Student: The target is the daunorubicin resistance ATP-binding protein DrrA from Streptococcus, with this sequence: MKTLSFELLPGQSHLVSHYEGLPDMTIDRQGNSLNIEFDSSCYQSADIIKQTLSDFEIRDLKMMDTDIEDIIRRFYRKEL

The starting antibody Fv is: VH: EVQLQQSGAELVKAGASVKLSCPASGLDFKLLEAHWVKQRPEQGLEWIGRINPLFGSTKFDPKFQGKATITADTSSNTAYLQLSSLTSEDTAVYYCARAQRFILKYWGQGTTLTVSS VL: DIQMTQSSSSFSVSLGDRVTITCKATEDISNVLAWYQQKPGSAPRLLISGASNLETGVPSRFSGSGSGKDYTLSITSLQTEDVATYYCQQHKKDPLTFGGGTKLEIK

This is the structural model for those sequences.
């Protein structure tokens, strides 16, 4: 699992619904932040970046390797 | 120059199926949603559905579920509309359009479909 | 589904008129609205996006306004090439829906 985080320019948050419902992909939005968690065995990060840059006006983007962070969180949650 | 050159007019018998094509040129359309819009003679515009060519995901107006299938071939930059179990209600002009930032910006010339009894 | 209503199906107009075409949505569409022009035998042409943003190459005599559920397209100083049918369209929610169209006819 990987996460791409995009900071959208204002006024675009309503358009995120076009990405909802894709298999093996989870969309999380908070204000102008668009976070896409996806299975990297099913999707290429480059394709998601290209598509999102084509669809939205972007201020910034980040890529995070959620496999390591998510494993730590799941382990911690299991012990709690 | 951006061009969406839709396939030519079709005359098809009721009960058959038809597949319409919409090759695009002049821009890299791999990332642009392809939409199909129906217009019956002297009627308004009806949205049929769309496909994201990169991910292959589709959405349809419920009225066209089971009637319409939308596919794309990214290597040829072509979108397709297949209509099944044709009736006289399917006689219309069918437009393809490519969305930019989710707005139907580039339009094909339309394909006239006539369904005969 | 969001329904779009254009209350007038046609207007009789004269050259040089100011024309106002209205479009009403059944729910708030937050300016997620486009206007199209269609001439007989031709595909629709995008005029306005985001309720008020003029598409490149569209004459400045066209303007769009509105908010919430209620939107208008205005044409100042109508010209012969403006005789067409005009459609509003929302893209806030699937399915995308068009208004019924408003046809301009010369008196």
């Amino acid at each position: 699992m990987k996460t791409l985080s995009f900071e959208l320019l204002p006024g675009q948050s309503h358009l995120v619904s076009h990405y909802e419902g894709l298999p093996d992909m989870t969309i999380d939005r908070q204000g102008n932040s668009l976070n896409i968690e996806f299975d990297s065995s099913c999707y290429q990060s480059a394709d998601i970046i290209k598509q999102t840059l084509s669809d939205f006006e972007i201020r910034d983007l980040k890529m995070m390797d959620t496999d390591i962070e998510d494993i730590i969180r799941r382990f911690y949650r299991k012990e709690l | 120059e951006v061009q969406l050159q839709q396939s030519g007019a079709e005359l098809v018998k009721a009960g058959a199926s038809v597949k319409l094509s919409c090759p695009a040129s002049g821009l890299d359309f791999k990332l642009l949603e392809a939409h199909w819009v129906k217009q019956r003679p002297e009627q308004g515009l009806e949205w049929i559905g769309r496909i994201n060519p990169l991910f292959g995901s589709t959405k349809f107006d419920p009225k066209f579920q089971g009637k319409a299938t939308i596919t794309a071939d990214t290597s040829s930059n072509t979108a397709y509309l297949q209509l099944s179990s044709l009736t006289s209600e399917d006689t219309a002009v069918y437009y393809c359009a490519r969305a930019q930032r989710f707005i139907l910006k580039y339009w094909g010339q339309g394909t006239t479909l006539t369904v005969s009894s | 589904d969001i329904q779009m209503t254009q209350s007038s199906s046609s207007f009789s107009v004269s050259l040089g008129d100011r024309v106002t075409i209205t479009c009403k949505a059944t729910e708030d569409i937050s300016n997620v609205l486009a206007w199209y022009q269609q001439k007989p035998g031709s595909a629709p042409r995008l005029l306005i996006s985001g309720a008020s943003n003029l598409e490149t190459g569209v004459p400045s005599r066209f303007s769009g306004s509105g908010s919430g559920k209620d939107y208008t397209l205005s044409i100042t100083s109508l010209q012969t090439e403006d005789v067409a049918t005009y459609y509003c369209q929302q893209h806030k929610k699937d399915p995308l829906t068009f208004g019924g169209g408003t046809k301009l006819e010369i008196k």

Tutor: Every structure and outcome here is computed rather than measured, with each effect judged by comparing predicted interfaces.

Student: Numbering sequentially along each chain, is heavy L54N+F55I harmful or helpful?

Tutor: Harmful, according to the prediction, so the starting design remains our reference. In CDR-H2, heavy Leu54 rests against target Asp47, while heavy Phe55 sits among target Leu22, Tyr43, Ile48 and Gln51. The mutant cannot be placed reliably, so its contacts are unknown. A polar amide and a smaller branched side chain may cover this patch less well, but their effects cannot be separated.

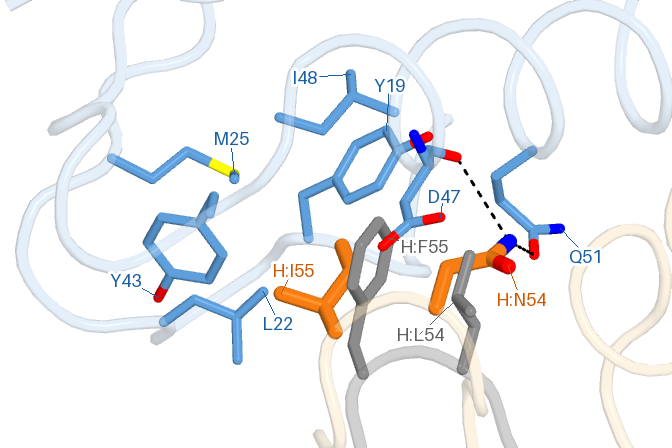
Heavy L54N+F55I near target Leu22, Tyr43, Asp47, Ile48 and Gln51, with old side chains gray, new ones orange and target residues blue. Throughout, dashed lines are the polar contacts of just the one model drawn; some don't hold up in repeat predictions, and the text doesn't count them.

Student: Identify the impact of light V32I on binding strength.

Tutor: Predicted binding is essentially unaffected. Light Val32 in CDR-L1 touches target His14, and isoleucine, one carbon larger, does the same. Elsewhere, heavy Leu31 gains packing against target Gln51, to no evident benefit. The reference keeps valine.

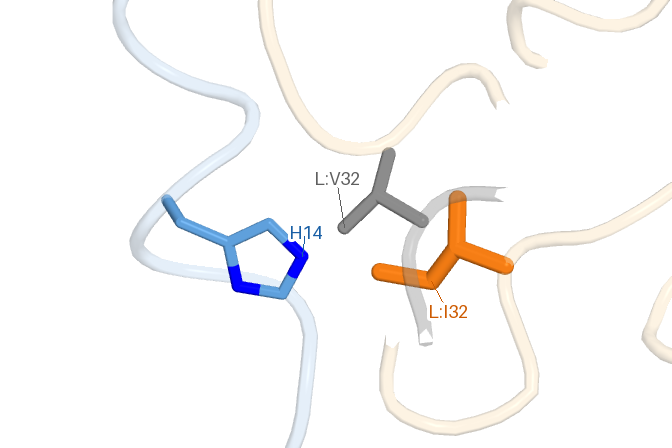
Light V32I beside target His14.

Student: What does heavy L54D do to the strength of the complex?

Tutor: It weakens the modelled complex greatly, so leucine stays. Heavy Leu54 lies against target Asp47, and the mutant has no dependable pose. A reasonable inference is that aspartate both removes nonpolar surface and brings a negative charge up to another negative charge.

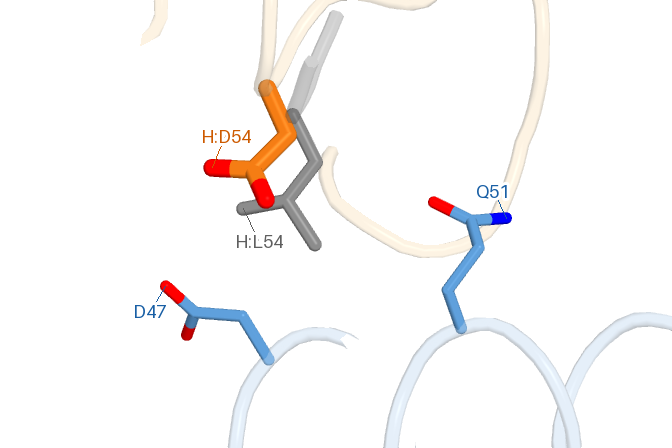
Heavy L54D laid onto the reference pose, with target Asp47 and Gln51.

Student: What would you expect heavy N52R to do to binding, if anything?

Tutor: I would expect it to strengthen binding greatly, and this mutant becomes the reference. Heavy Asn52 in CDR-H2 hydrogen-bonds to target Gln51. Arginine instead bonds to the backbone of target His18, lies against Tyr19 and forms a salt bridge with Asp55. Its length and charged tip seem well suited to linking these two helical stretches.

Around it, heavy Phe102 gains contact with target Tyr19, light Val32 with target Leu15, and the light His91 backbone bonds to target His18. Heavy Glu33 gives up its own hydrogen bond to that histidine.

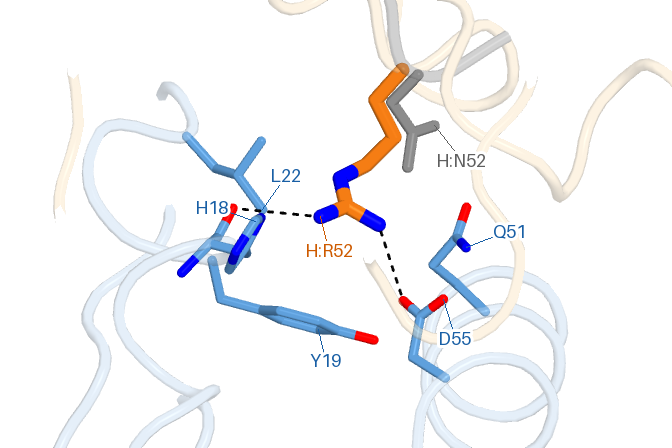
Heavy N52R among target His18, Tyr19, Leu22, Gln51 and Asp55.

Student: Is heavy R52T harmful or helpful?

Tutor: Very harmful, by the prediction, so arginine stays. The short threonine only grazes target His18 and Gln51, losing arginine's backbone bond, packing and salt bridge. The pose shifts, and the contacts just gained by heavy Phe102, light Val32 and light His91 disappear. Heavy Glu33 returns to target His18 and heavy Phe55 meets target Tyr19, but these apparently cannot replace arginine's reach.

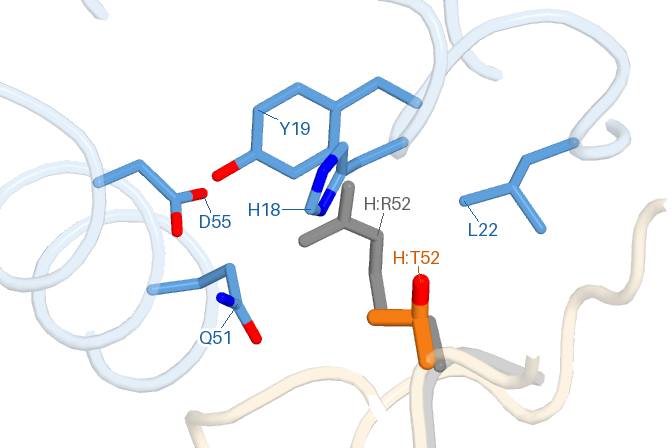
Heavy R52T with target His18, Tyr19, Leu22, Gln51 and Asp55.

Student: Identify the impact of heavy F55V+F102P on binding strength.

Tutor: Computed binding strength falls sharply, and the reference stands. Heavy Phe55 covers target Leu22, Tyr43, Asp47, Ile48 and Gln51, while heavy Phe102 in CDR-H3 nestles among target Leu15, His18, Tyr19, Asp55 and Phe56. No trustworthy arrangement emerges for the mutant. Both aromatic rings are gone, and proline may also distort the loop, so neither edit can be blamed alone.

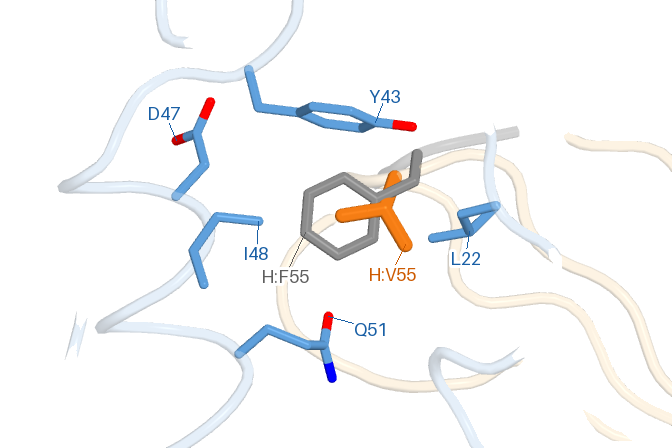
Heavy F55V near target Leu22, Tyr43, Asp47, Ile48 and Gln51.

Student: What does heavy F55G+F102Y do to the complex?

Tutor: It is predicted to weaken it severely, so both phenylalanines stay. Again the mutant's placement is uncertain. Glycine removes the whole side chain that meets target Leu22 and Ile48, while tyrosine keeps a ring for the patch around target Leu15 and Phe56 but adds a hydroxyl. Lost packing or an awkwardly buried polar group could each contribute, and this pair cannot tell us whether tyrosine alone is tolerated.

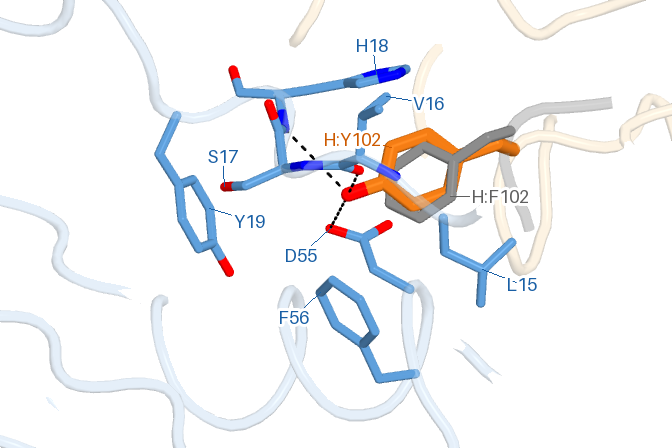
Heavy F102Y among target Leu15, His18, Tyr19, Asp55 and Phe56.

Student: What would you expect from light S30L?

Tutor: Probably nothing, as predicted binding is about the same. Light Ser30 in CDR-L1 contacts target His14, and the larger leucine finds no additional partner. Elsewhere, heavy Arg101 loses a salt bridge with target Glu57. The edit is not carried forward.

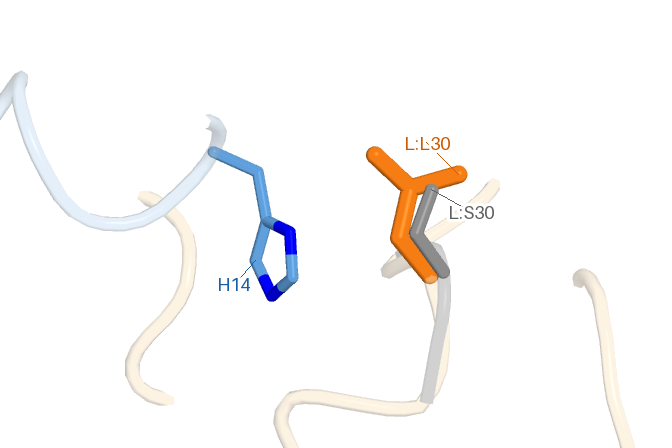
Light S30L beside target His14.

Student: Is heavy G56R + light S30Y harmful or helpful?

Tutor: Helpful, the prediction suggests, and both edits enter the reference. Heavy Gly56 in CDR-H2 has no consistent target contact, whereas arginine forms a salt bridge with target Asp24, leans on Cys42 and hydrogen-bonds to its backbone. Light Tyr30 touches target His14, as serine does. The new contacts make arginine a tempting explanation, but neither edit is tested alone.

Elsewhere, heavy Arg52 adds a hydrogen bond to target His18, and heavy Phe55 reaches target Tyr19. Heavy Leu31 lets go of target Lys50, Gln51 and Ser54, and heavy Glu33 ends up near the like charge of target Asp55.

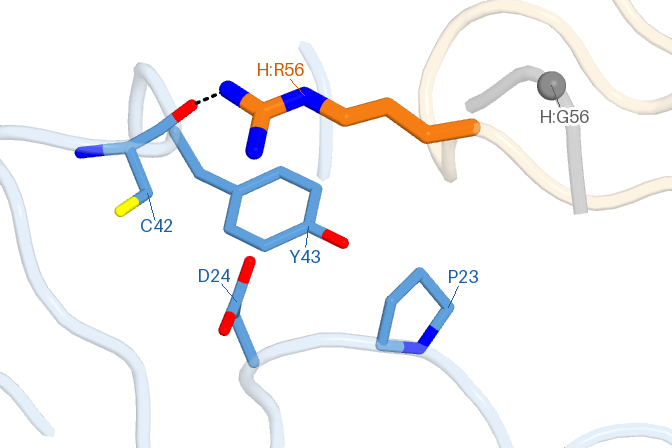
Heavy G56R with target Pro23, Asp24, Cys42 and Tyr43.

Student: Identify the impact of heavy E33R + light L96Y on binding strength.

Tutor: Predicted binding strength decreases, so neither is kept. At heavy position 33 in CDR-H1, arginine turns the like-charge pairing with target Asp55 into a salt bridge, bonds to Ser54 and touches Gln51. Light position 96 in CDR-L3 only brushes target His18 with either side chain.

Although heavy Leu31 and Arg101 gain packing, CDR-H2 loses hydrogen bonds: heavy Arg52 to target His18, the heavy Phe55 backbone to target Tyr43, and heavy Arg56 to the target Cys42 backbone. Those losses may outweigh the gains.

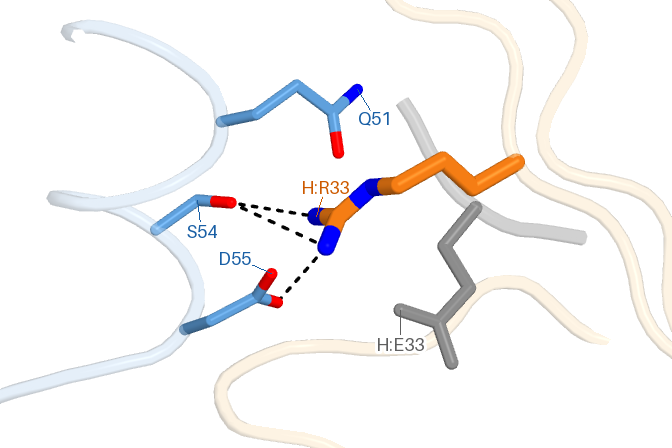
Heavy E33R near target Gln51, Ser54 and Asp55.

Student: What does light L96Y do to the complex by itself?

Tutor: Nothing notable in the prediction, and leucine stays. Tyrosine now rests against target His18, which leucine scarcely reaches. However, heavy Arg52 loses a hydrogen bond to that histidine, and the light Lys92 backbone loses its bond to target Ser17. This neutral result points toward heavy E33R as the cost in the previous pair.

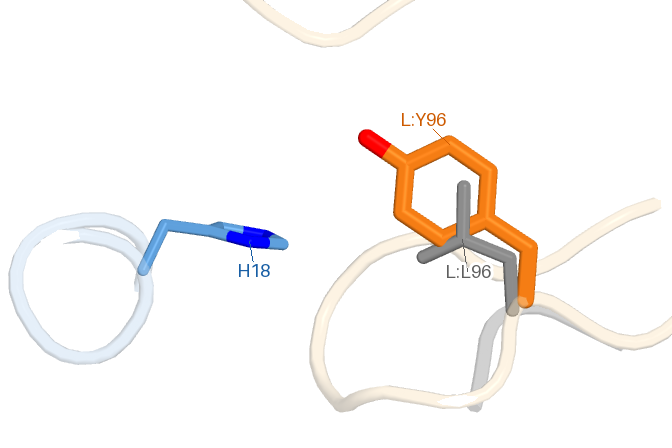
Light L96Y beside target His18.

Student: What would you expect heavy L32H+E33R to do to binding?

Tutor: I would expect weaker binding, so the reference holds. Heavy Leu32 in CDR-H1 skims target Lys50, Gln51 and Ser54, while histidine makes no lasting contact. Heavy Arg33 again pairs with target Asp55. Despite some added packing elsewhere, heavy Phe55 loses target Ile48 and its backbone bond to Tyr43, and heavy Arg56 loses its bond to target Cys42.

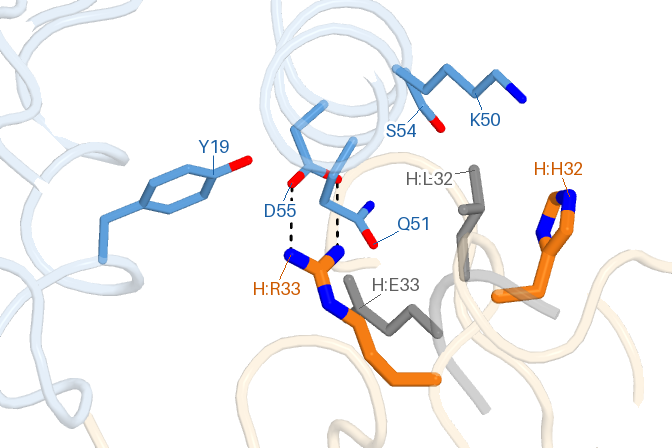
Heavy L32H+E33R with target Tyr19, Lys50, Gln51, Ser54 and Asp55.

Student: Is heavy E33R alone harmful or helpful?

Tutor: Harmful, as modelled, so glutamate stays. The salt bridge with target Asp55 again replaces the like-charge pairing, but heavy Arg52 loses a bond to target His18. Heavy Arg101 also trades its salt bridge with target Glu57 for a bond to the target Phe56 backbone. All three mutants with heavy Arg33 fare worse, perhaps because another long, positive side chain unsettles the surrounding polar contacts. Repairing one charge pair need not improve the whole interface.

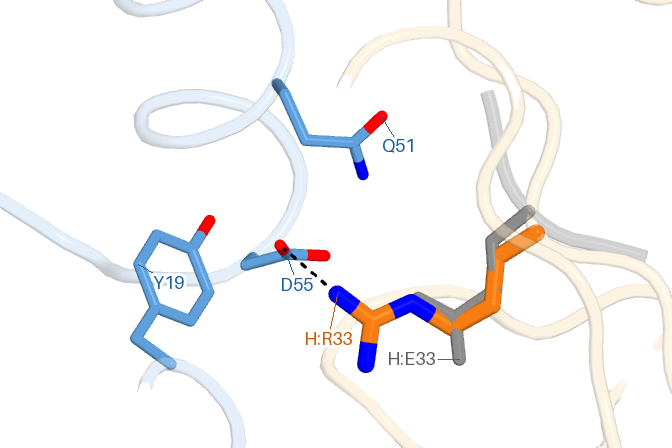
Heavy E33R near target Tyr19, Gln51 and Asp55.

Student: Identify the impact of light K92L on binding strength.

Tutor: Computed binding is about unchanged, and lysine is retained. Light Lys92 in CDR-L3 lies against target His14 and bonds through its backbone to target Ser17. Leucine keeps the packing but loses the bond, suggesting that neither that bond nor the positive charge is essential.

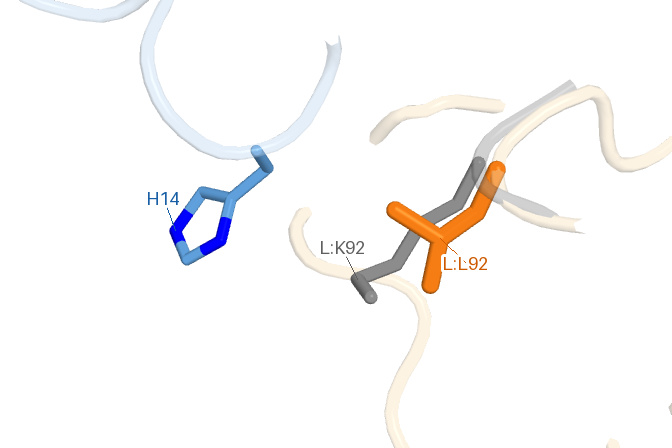
Light K92L beside target His14.

Student: What does heavy I103V do to the strength of the complex?

Tutor: Nothing notable is predicted, so the reference is unchanged. Although this CDR-H3 position adjoins heavy Phe102, neither isoleucine nor the smaller valine consistently meets the target. Heavy Arg56 loses its bond to the target Cys42 backbone without clear cost, so that loss alone is unlikely to explain the earlier setbacks.

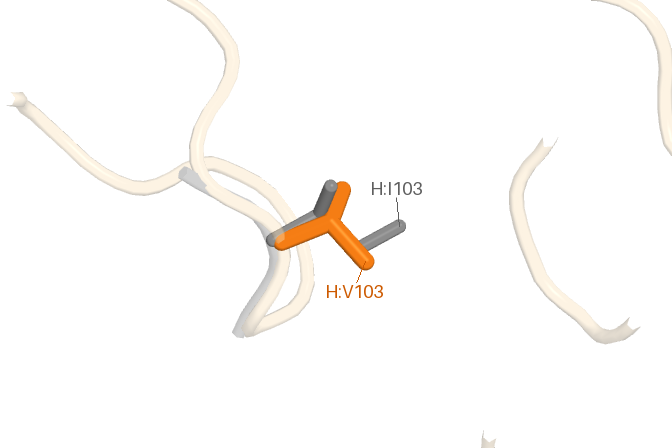
Heavy I103V, with no target residue close enough to be drawn.

Student: What would you expect heavy R52Y+F55I to do to binding?

Tutor: Weaken it greatly, going by the prediction, so neither edit is kept. Heavy Tyr52 preserves the bond to the target His18 backbone and touches Tyr19, Leu22 and Gln51, but lacks arginine's charge and additional bond to His18. Heavy Ile55 contacts target Tyr43, Asp47 and Ile48, giving up phenylalanine's reach to Tyr19, Leu22, Met25 and Gln51.

Heavy Leu31 and Arg50 gain hydrogen bonds, while heavy Arg56 and Arg101 lose some and heavy Leu54 leaves target Asp47. Either edit, or both, could be responsible.

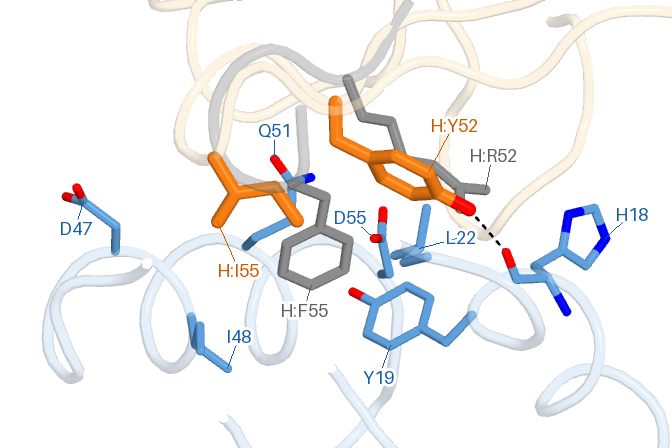
Heavy R52Y+F55I among target His18, Tyr19, Leu22, Asp47, Ile48, Gln51 and Asp55.

Student: Which design comes out best overall?

Tutor: The one carrying heavy N52R+G56R and light S30Y. It is predicted to bind far better than the start, with moderate confidence in its modelled interface. Its sequence is: VH: EVQLQQSGAELVKAGASVKLSCPASGLDFKLLEAHWVKQRPEQGLEWIGRIRPLFRSTKFDPKFQGKATITADTSSNTAYLQLSSLTSEDTAVYYCARAQRFILKYWGQGTTLTVSS VL: DIQMTQSSSSFSVSLGDRVTITCKATEDIYNVLAWYQQKPGSAPRLLISGASNLETGVPSRFSGSGSGKDYTLSITSLQTEDVATYYCQQHKKDPLTFGGGTKLEIK

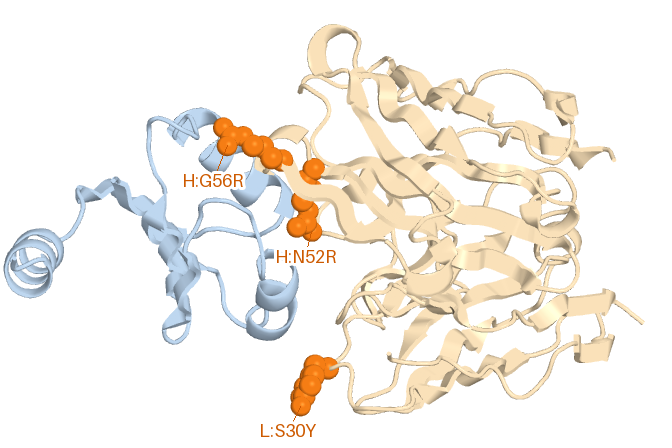
The whole final complex, with the target pale blue, the binder pale orange and side chains that differ from the start as orange spheres.

Student: What does this target want from a binder?

Tutor: The predictions most clearly favor arginine at heavy 52, a long hydrogen-bond donor that reaches target His18. Its initial salt bridge with target Asp55 is not among the final contacts. They also favor nonpolar leucine at heavy 54 against target Asp47, and phenylalanines at heavy 55, over target Tyr19, Leu22, Met25 and Ile48, and at heavy 102, over target Leu15, His18, Tyr19 and Phe56. The evidence for those rings comes only from paired edits.

Heavy Arg56, facing target Asp24, and light Tyr30, on target His14, are favored together. Heavy Arg101 pairs with target Glu57, though it is never varied. The single light-chain swaps around target His14 and His18 change little.

The predictions argue against aspartate at heavy 54, a short side chain at heavy 52, combinations that shrink heavy Phe55, and arginine at heavy 33, however attractive its salt bridge looks.